The target is a bacterial protein from a plasmid stabilization system. Its site combines the N-terminal strand, a neighbouring strand and the helices beside them.

Target sequence: MKYVFHPEALKEYADAVRYYTEQRTEVAQAFINAIEDAVYRVRESPTRYNAIDDDVRRCMTRRFPYGILYTIEQDYILILAVMHCSREPGYWKSRR

Starting nanobody (VHH): EVQLVESGGGVVQPGGSLRLSCAASGFISRSPESEWVRQAPGKGPEWVSSITSNGGRTLYADSVKGRFTISRDNSKNTLYLQMNSLRPEDTALYYCARGPSPESVVGAYAGIFSSQGTLVTVSS

Folding the sequences together gives this model.
Amino acid sequence: MKYVFHPEALKEYADAVRYYTEQRTEVAQAFINAIEDAVYRVRESPTRYNAIDDDVRRCMTRRFPYGILYTIEQDYILILAVMHCSREPGYWKSRR
Amino acid sequence: EVQLVESGGGVVQPGGSLRLSCAASGFISRSPESEWVRQAPGKGPEWVSSITSNGGRTLYADSVKGRFTISRDNSKNTLYLQMNSLRPEDTALYYCARGPSPESVVGAYAGIFSSQGTLVTVSS
């Protein structure tokens, strides 16, 4: 299924990659792989993950404390957030 | 149907180089005009470069002229973007696309992508 990152979601993604790069490049690459896997799972089966708030759904990465928040639009997926698990619920609501 | 898969992204320091690849798979009856588009953090999609079907003409956004080179290998159904002298502002999710002129990617969701993209992070 087609998709797009909200500009602020892509900012969160890039910031997380920078954070892990500062630790070790191998960890940053593993994080990128984890995000790519989560995006793939969402695009493969967008309805697999239940809505957590209205029409917003969440797919967790396998090895990192991050989830991908998204909505299913008519003919594409909008990625609203690359959310660290410690963030306050709902901060992404203005991105709708 | 035709699927596009980007690769070659990663983390690189300013001034560094990366080469992005875009492999097409599925039934391919012709090699269409192709392009690279990117989405920088906090921004909407931006056209980067285009190449004609036979590779005879290339076009570049002003922000990348002289640093980026688009090419293609039609025998492998693969599109390339050689990126040199990378800058922090080149940090973006890069997508390959089949088709049109720069005007087709204007607007917040004009560049809704059918491929996954590859992330390039230029970090000091």

Every structure here, and every gain, loss or tie, is computed rather than measured. Residues are numbered sequentially along each chain, not by an antibody scheme.

The starting binder lays its framework against target residues including Tyr3, Phe5 and Leu10, while the end of its CDR3 loop meets Lys2, Val4, Tyr76 and Leu78. Each variant is compared with its parent, the best design so far.

## Variant 1: I112F

Binder Ile112, which rests against target Lys2 and Tyr76, becomes phenylalanine. The mutation is expected to hurt and is dropped. No reliable pose emerges, but the ring may be too bulky here.

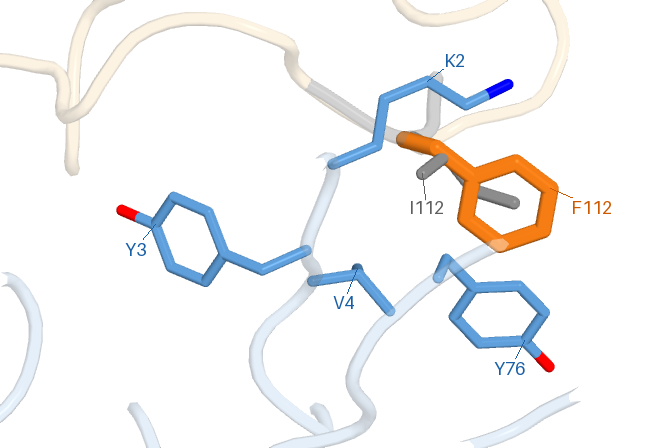
I112F by target Lys2, Tyr3, Val4 and Tyr76, with the old side chain gray, the new one orange and target residues blue. The close-ups each come from a single predicted structure, whose polar contacts are dashed; the text counts only contacts that most of the models share.

## Variant 2: F113Y

F113Y adds a hydroxyl to binder Phe113, whose backbone hydrogen-bonds to that of target Tyr3. The variant is inferior by the score and cannot be placed with confidence. Tyrosine could make the same backbone bond, so the side chain is the likely cause.

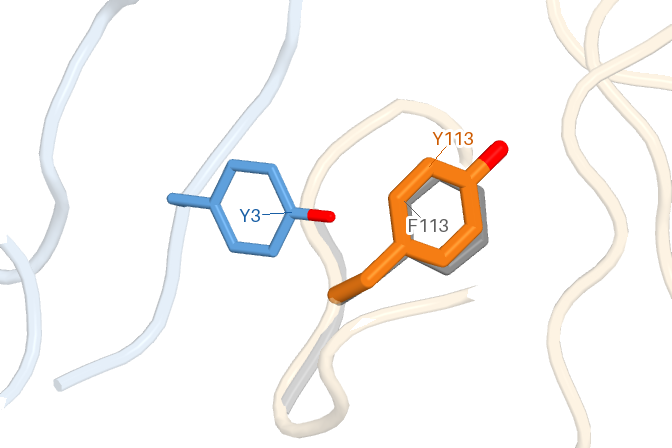
F113Y beside target Tyr3.

## Variant 3: Y109F

Binder Tyr109, lying against target Val4 and Leu78, loses its hydroxyl. Predicted binding is about the same, and the parent stays. Phe109 holds no steady target contact, suggesting that this packing contributes little in this parent.

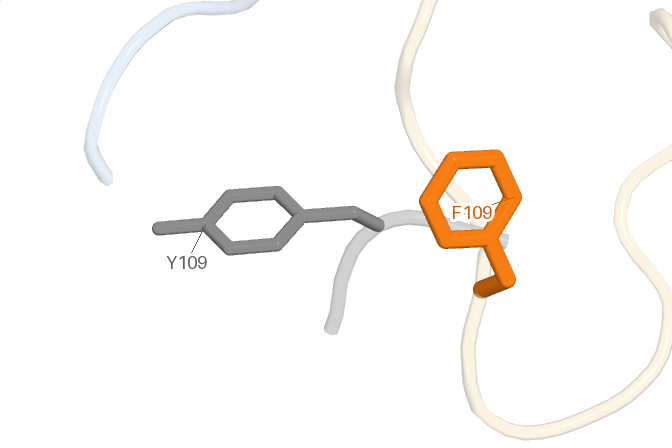
Y109F, with the old binder laid onto the new pose and no target residue near enough to draw.

## Variant 4: F113M

Flexible methionine replaces binder Phe113, the backbone partner of target Tyr3. This is predicted to diminish binding. The pose is uncertain, but hydrophobicity alone seems insufficient at this position.

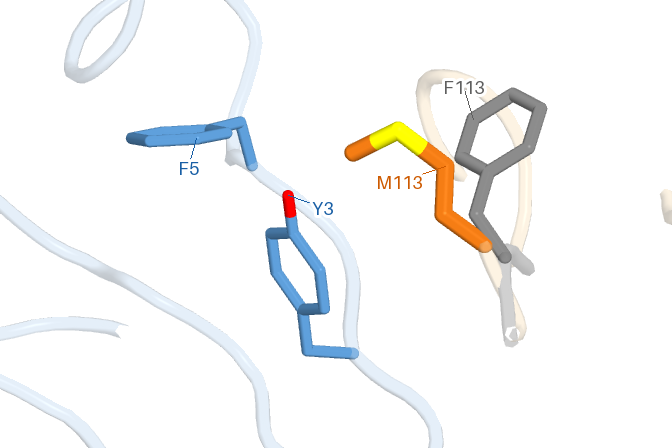
F113M with target Tyr3 and Phe5.

## Variant 5: I112F+F113L

Binder Ile112, against target Lys2 and Tyr76, gains a ring, while Phe113, bonded to target Tyr3, loses one. The modelled interface deteriorates, leaving no dependable pose. I112F is unfavorable alone, so leucine's share is unknown.

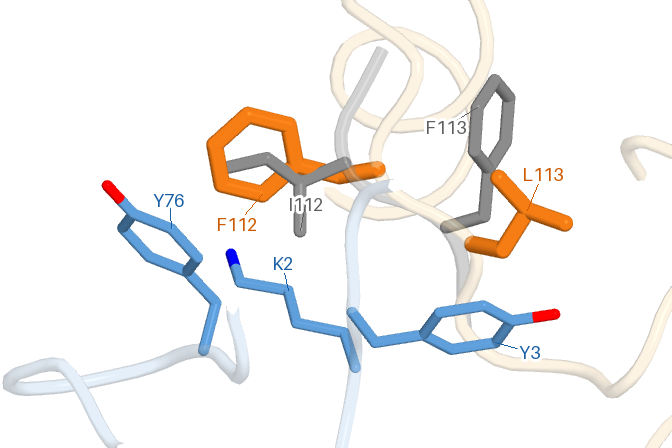
I112F+F113L near target Lys2, Tyr3 and Tyr76.

## Variant 6: G111L

Leucine replaces binder Gly111, which has no stable contact with the target. The mutation is expected to help, and this variant becomes the parent. Leu111 only grazes target Val4, so the gain may come instead from restricting a flexible backbone. Binder Ile112 and Phe113 now also meet Val4, while Tyr109 loses its steady contacts.

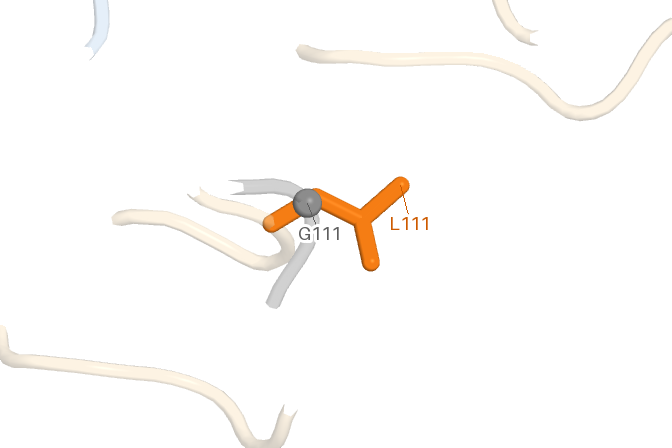
G111L, with no target residue close enough to draw.

## Variant 7: F113D

Binder Phe113, now touching target Val4 as well as bonding to Tyr3, becomes aspartate. Predicted binding falls sharply, and the pose is unresolved. A short, charged side chain probably suits these nonpolar surroundings poorly.

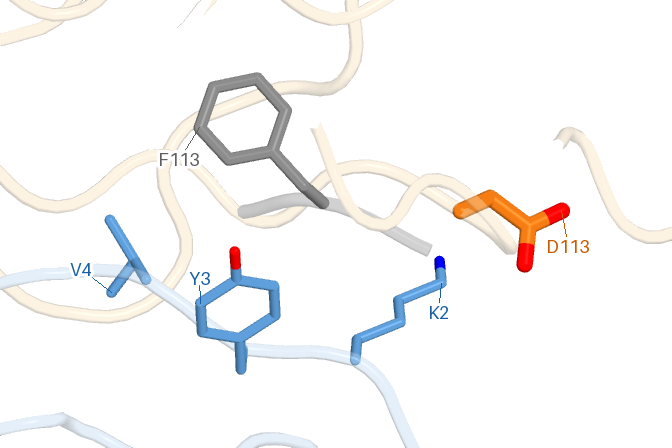
F113D laid onto the parent's pose, by target Lys2, Tyr3 and Val4.

## Variant 8: I28T

Binder Ile28 in CDR1, which makes no lasting target contact, becomes the more polar threonine. The score is essentially unchanged, and the mutation is not kept. Thr28 also stays off the target, which likely explains the tie.

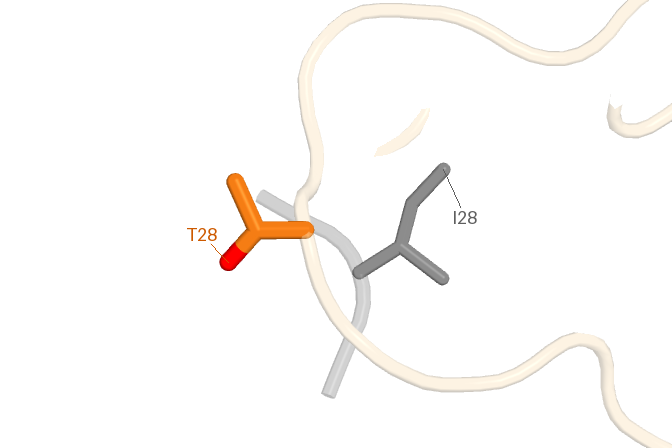
I28T, with no target residue within drawing range.

## Variant 9: G107F

G107F puts a large ring on binder Gly107, a CDR3 residue without a steady target partner. It is expected to hurt badly. No trustworthy pose shows why, though the loop may need glycine's small size or backbone freedom here.

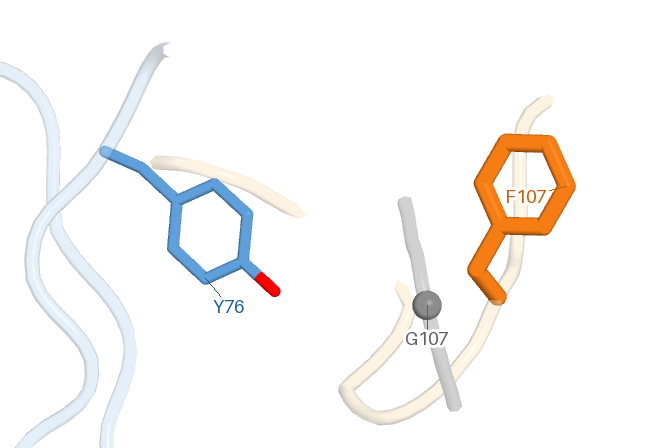
G107F superimposed on the parent's pose, near target Tyr76.

## Variant 10: F113Y

Tyrosine again replaces binder Phe113, this time in the Leu111 parent, where it contacts target Tyr3 and Val4. The variant is far inferior by the score and has no reliable pose. The hydroxyl may lack either room or a hydrogen-bond partner.

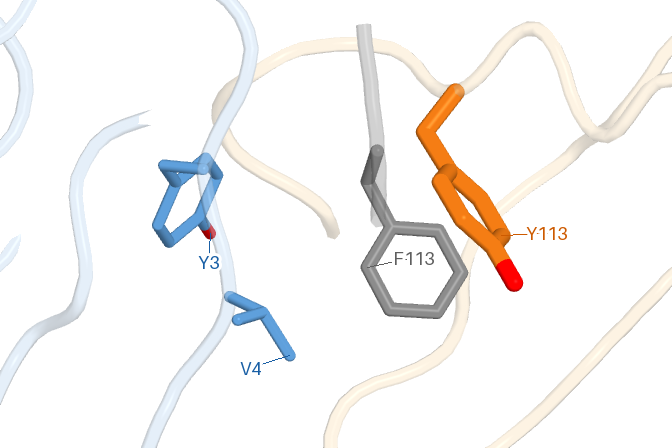
F113Y laid onto the parent's pose, with target Tyr3 and Val4.

## Variant 11: Y109E+F113Y

Binder Tyr109, currently without a steady contact, becomes glutamate, and Phe113, at target Tyr3 and Val4, becomes tyrosine. The modelled interface deteriorates greatly, and placement is uncertain. F113Y alone is already very costly, so the glutamate cannot be judged.

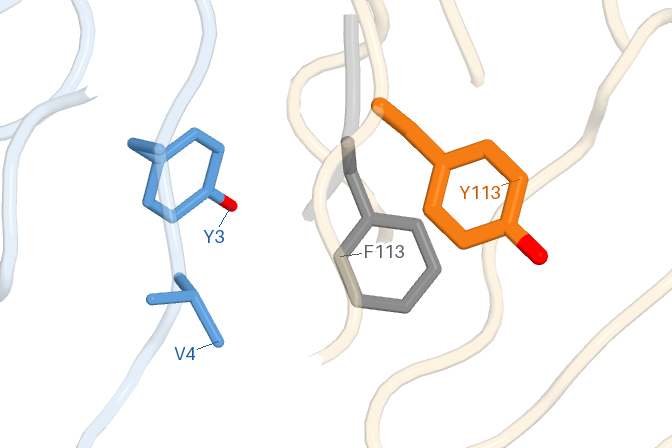
The F113Y mutation of this pair, beside target Tyr3 and Val4.

## Variant 12: E103Y+Y109W

Binder Glu103, which just brushes target Lys2, becomes tyrosine, and the unengaged Tyr109 becomes tryptophan. Together they are predicted to diminish binding. Trp109 lies against target Val4, Pro7 and Leu78, while Tyr103 finds no stable partner. The added packing does not explain the loss; removing a negative charge near Lys2 might, but neither mutation is isolated.

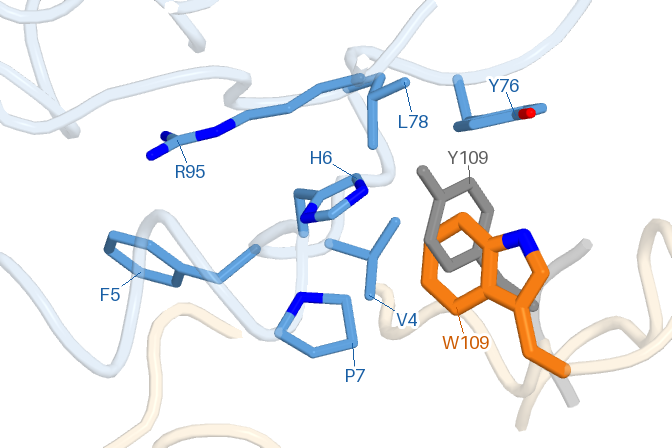
Y109W among target residues including Val4, Pro7 and Leu78.

## Variant 13: F113V

Small, branched valine takes the place of binder Phe113 next to target Tyr3 and Val4. A large drop in binding is predicted, with no convincing pose. Valine probably cannot fill the space the ring occupies.

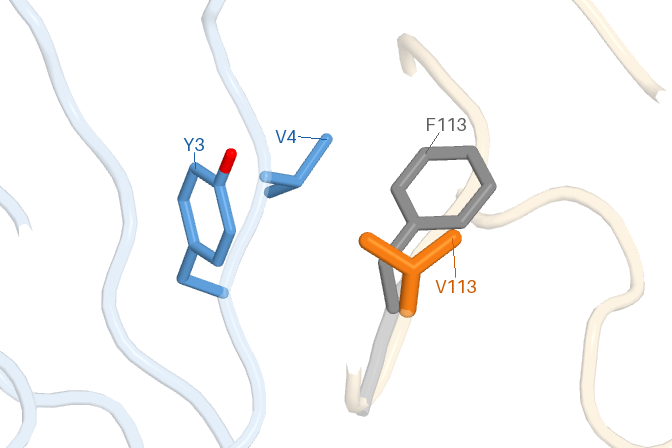
F113V next to target Tyr3 and Val4.

## Variant 14: V106D+Y109E

Acidic residues replace binder Val106 and Tyr109, neither in steady contact with the target. The pair is expected to hurt severely. The pose is unsettled, but two nearby negative charges could disturb the loop's shape.

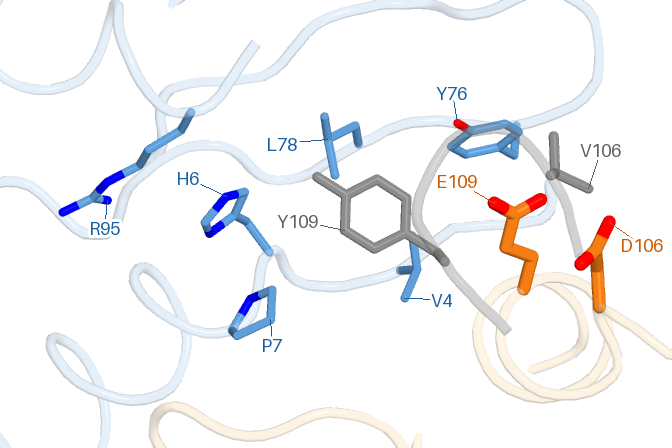
V106D+Y109E laid onto the parent's pose, near target residues including Val4, Tyr76 and Leu78.

## Variant 15: E103Q+F113W

E103Q neutralizes binder Glu103, at the edge of target Lys2, and F113W enlarges the ring by target Tyr3 and Val4. By the score, the result is far inferior. Without a dependable pose, lost charge and added bulk both remain possible causes.

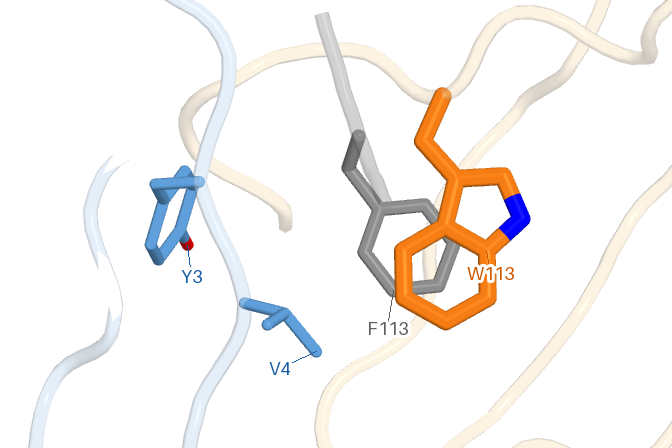
The F113W mutation of this pair on the parent's pose, with target Tyr3 and Val4.

## Variant 16: F113W

Binder Phe113, at target Tyr3 and Val4, becomes tryptophan with no accompanying mutation. This is predicted to diminish binding greatly, again without a reliable pose. Tryptophan could therefore account for the previous loss by itself, probably because the space fits phenylalanine closely.

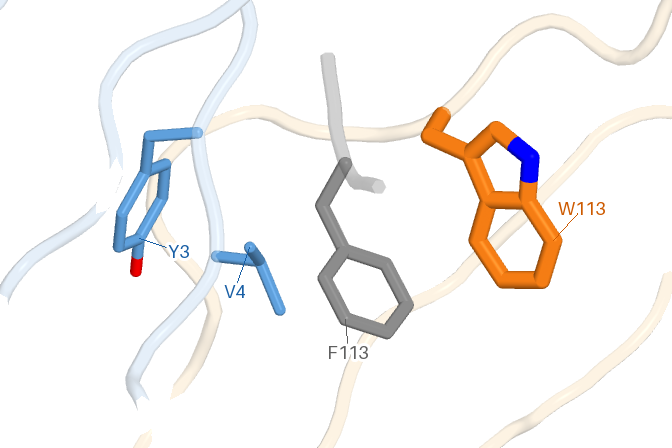
F113W overlaid on the parent's pose, by target Tyr3 and Val4.

## Variant 17: I112V

I112V trims one carbon from binder Ile112, which sits against target Lys2, Val4 and Tyr76. The modelled interface improves greatly, making this the parent. Val112 keeps the same partners, so its contacts alone do not explain the gain. A smaller side chain may let the loop seat better, consistent with the loss from phenylalanine here.

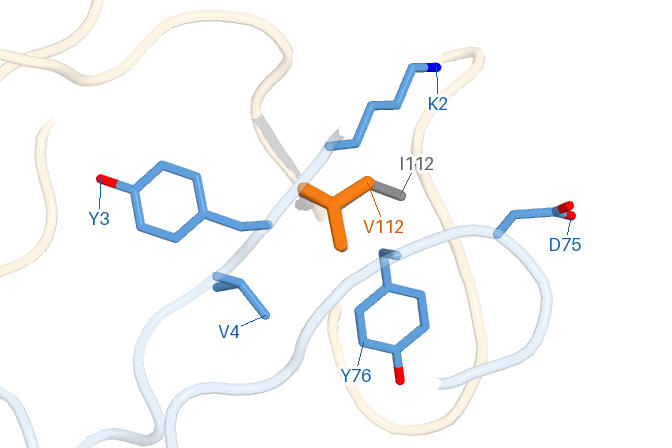
I112V among target Lys2, Tyr3, Val4, Asp75 and Tyr76.

## Variant 18: S104E+Y109I

Binder Ser104, with no steady contact, becomes glutamate, and Tyr109, now against target Val4, Tyr76 and Leu78, becomes isoleucine. The pair is expected to hurt greatly. The pose shifts: Ile109 meets target Leu10 instead, Glu104 finds no partner, and binder Gln116 loses its packing against target Tyr40. This rearrangement probably underlies the loss, though either mutation could drive it.

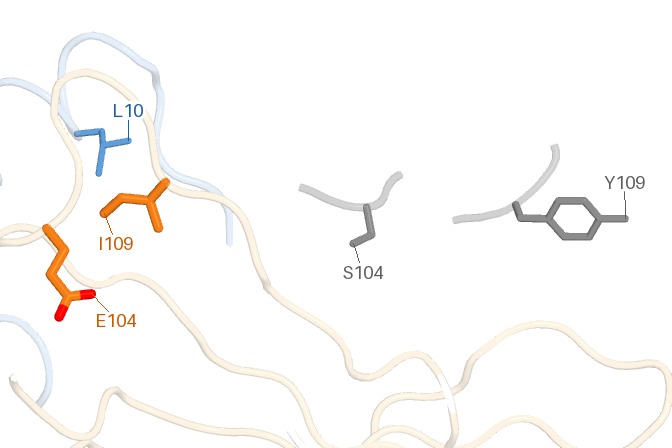
S104E+Y109I with target Leu10, the old binder laid onto the new pose.

## Variant 19: P100V+V106Y

Binder Pro100 and Val106, both lacking steady target contacts, become valine and tyrosine. The pair is predicted to boost binding and is kept. Neither new residue holds onto the target, so contacts leave the gain unexplained; either might act through the shape of CDR3.

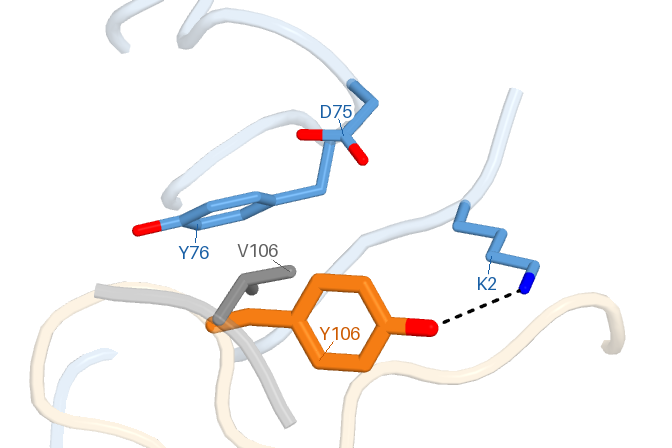
V106Y with target Lys2, Asp75 and Tyr76.

## The resulting design

The best design carries P100V+V106Y+G111L+I112V. It is far superior to the start by the score, and its interface is predicted with confidence.

Final sequence: EVQLVESGGGVVQPGGSLRLSCAASGFISRSPESEWVRQAPGKGPEWVSSITSNGGRTLYADSVKGRFTISRDNSKNTLYLQMNSLRPEDTALYYCARGVSPESVYGAYALVFSSQGTLVTVSS

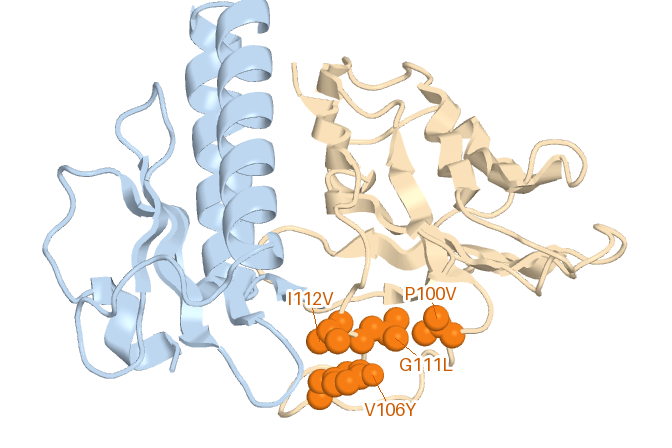
The whole final complex, with the target pale blue, the binder pale orange and side chains that differ from the start as orange spheres.

## What the predictions favor

The modelled interface rests largely on the binder's framework, whose contact residues these variants leave untested. Nonpolar packing places binder Leu93 on target Phe5 and Leu10, Pro41 on Lys11 and Ala14, Leu119 on Tyr13 and Ile32, and Thr121 on Val17. Hydrogen bonds link binder Gln39 to target Phe5, Gly42 to Pro7, Tyr95 to Tyr3, Ser114 to Arg43, and Gln116 to Tyr3, Glu36 and Arg43.

In CDR3, the predictions favor phenylalanine at 113, with its backbone bonded to target Tyr3, and a small, branched valine at 112 against target Lys2, Val4 and Tyr76. They prefer leucine to glycine at 111, and favor Val100 and Tyr106 as a pair. A tyrosine-sized ring at 109, near target Val4 and Leu78, is the cautious choice, although most evidence there comes from paired mutations.

They argue against replacing binder Phe113, putting a bulky ring at 107 or 112, and, less certainly, adding acidic residues to the loop.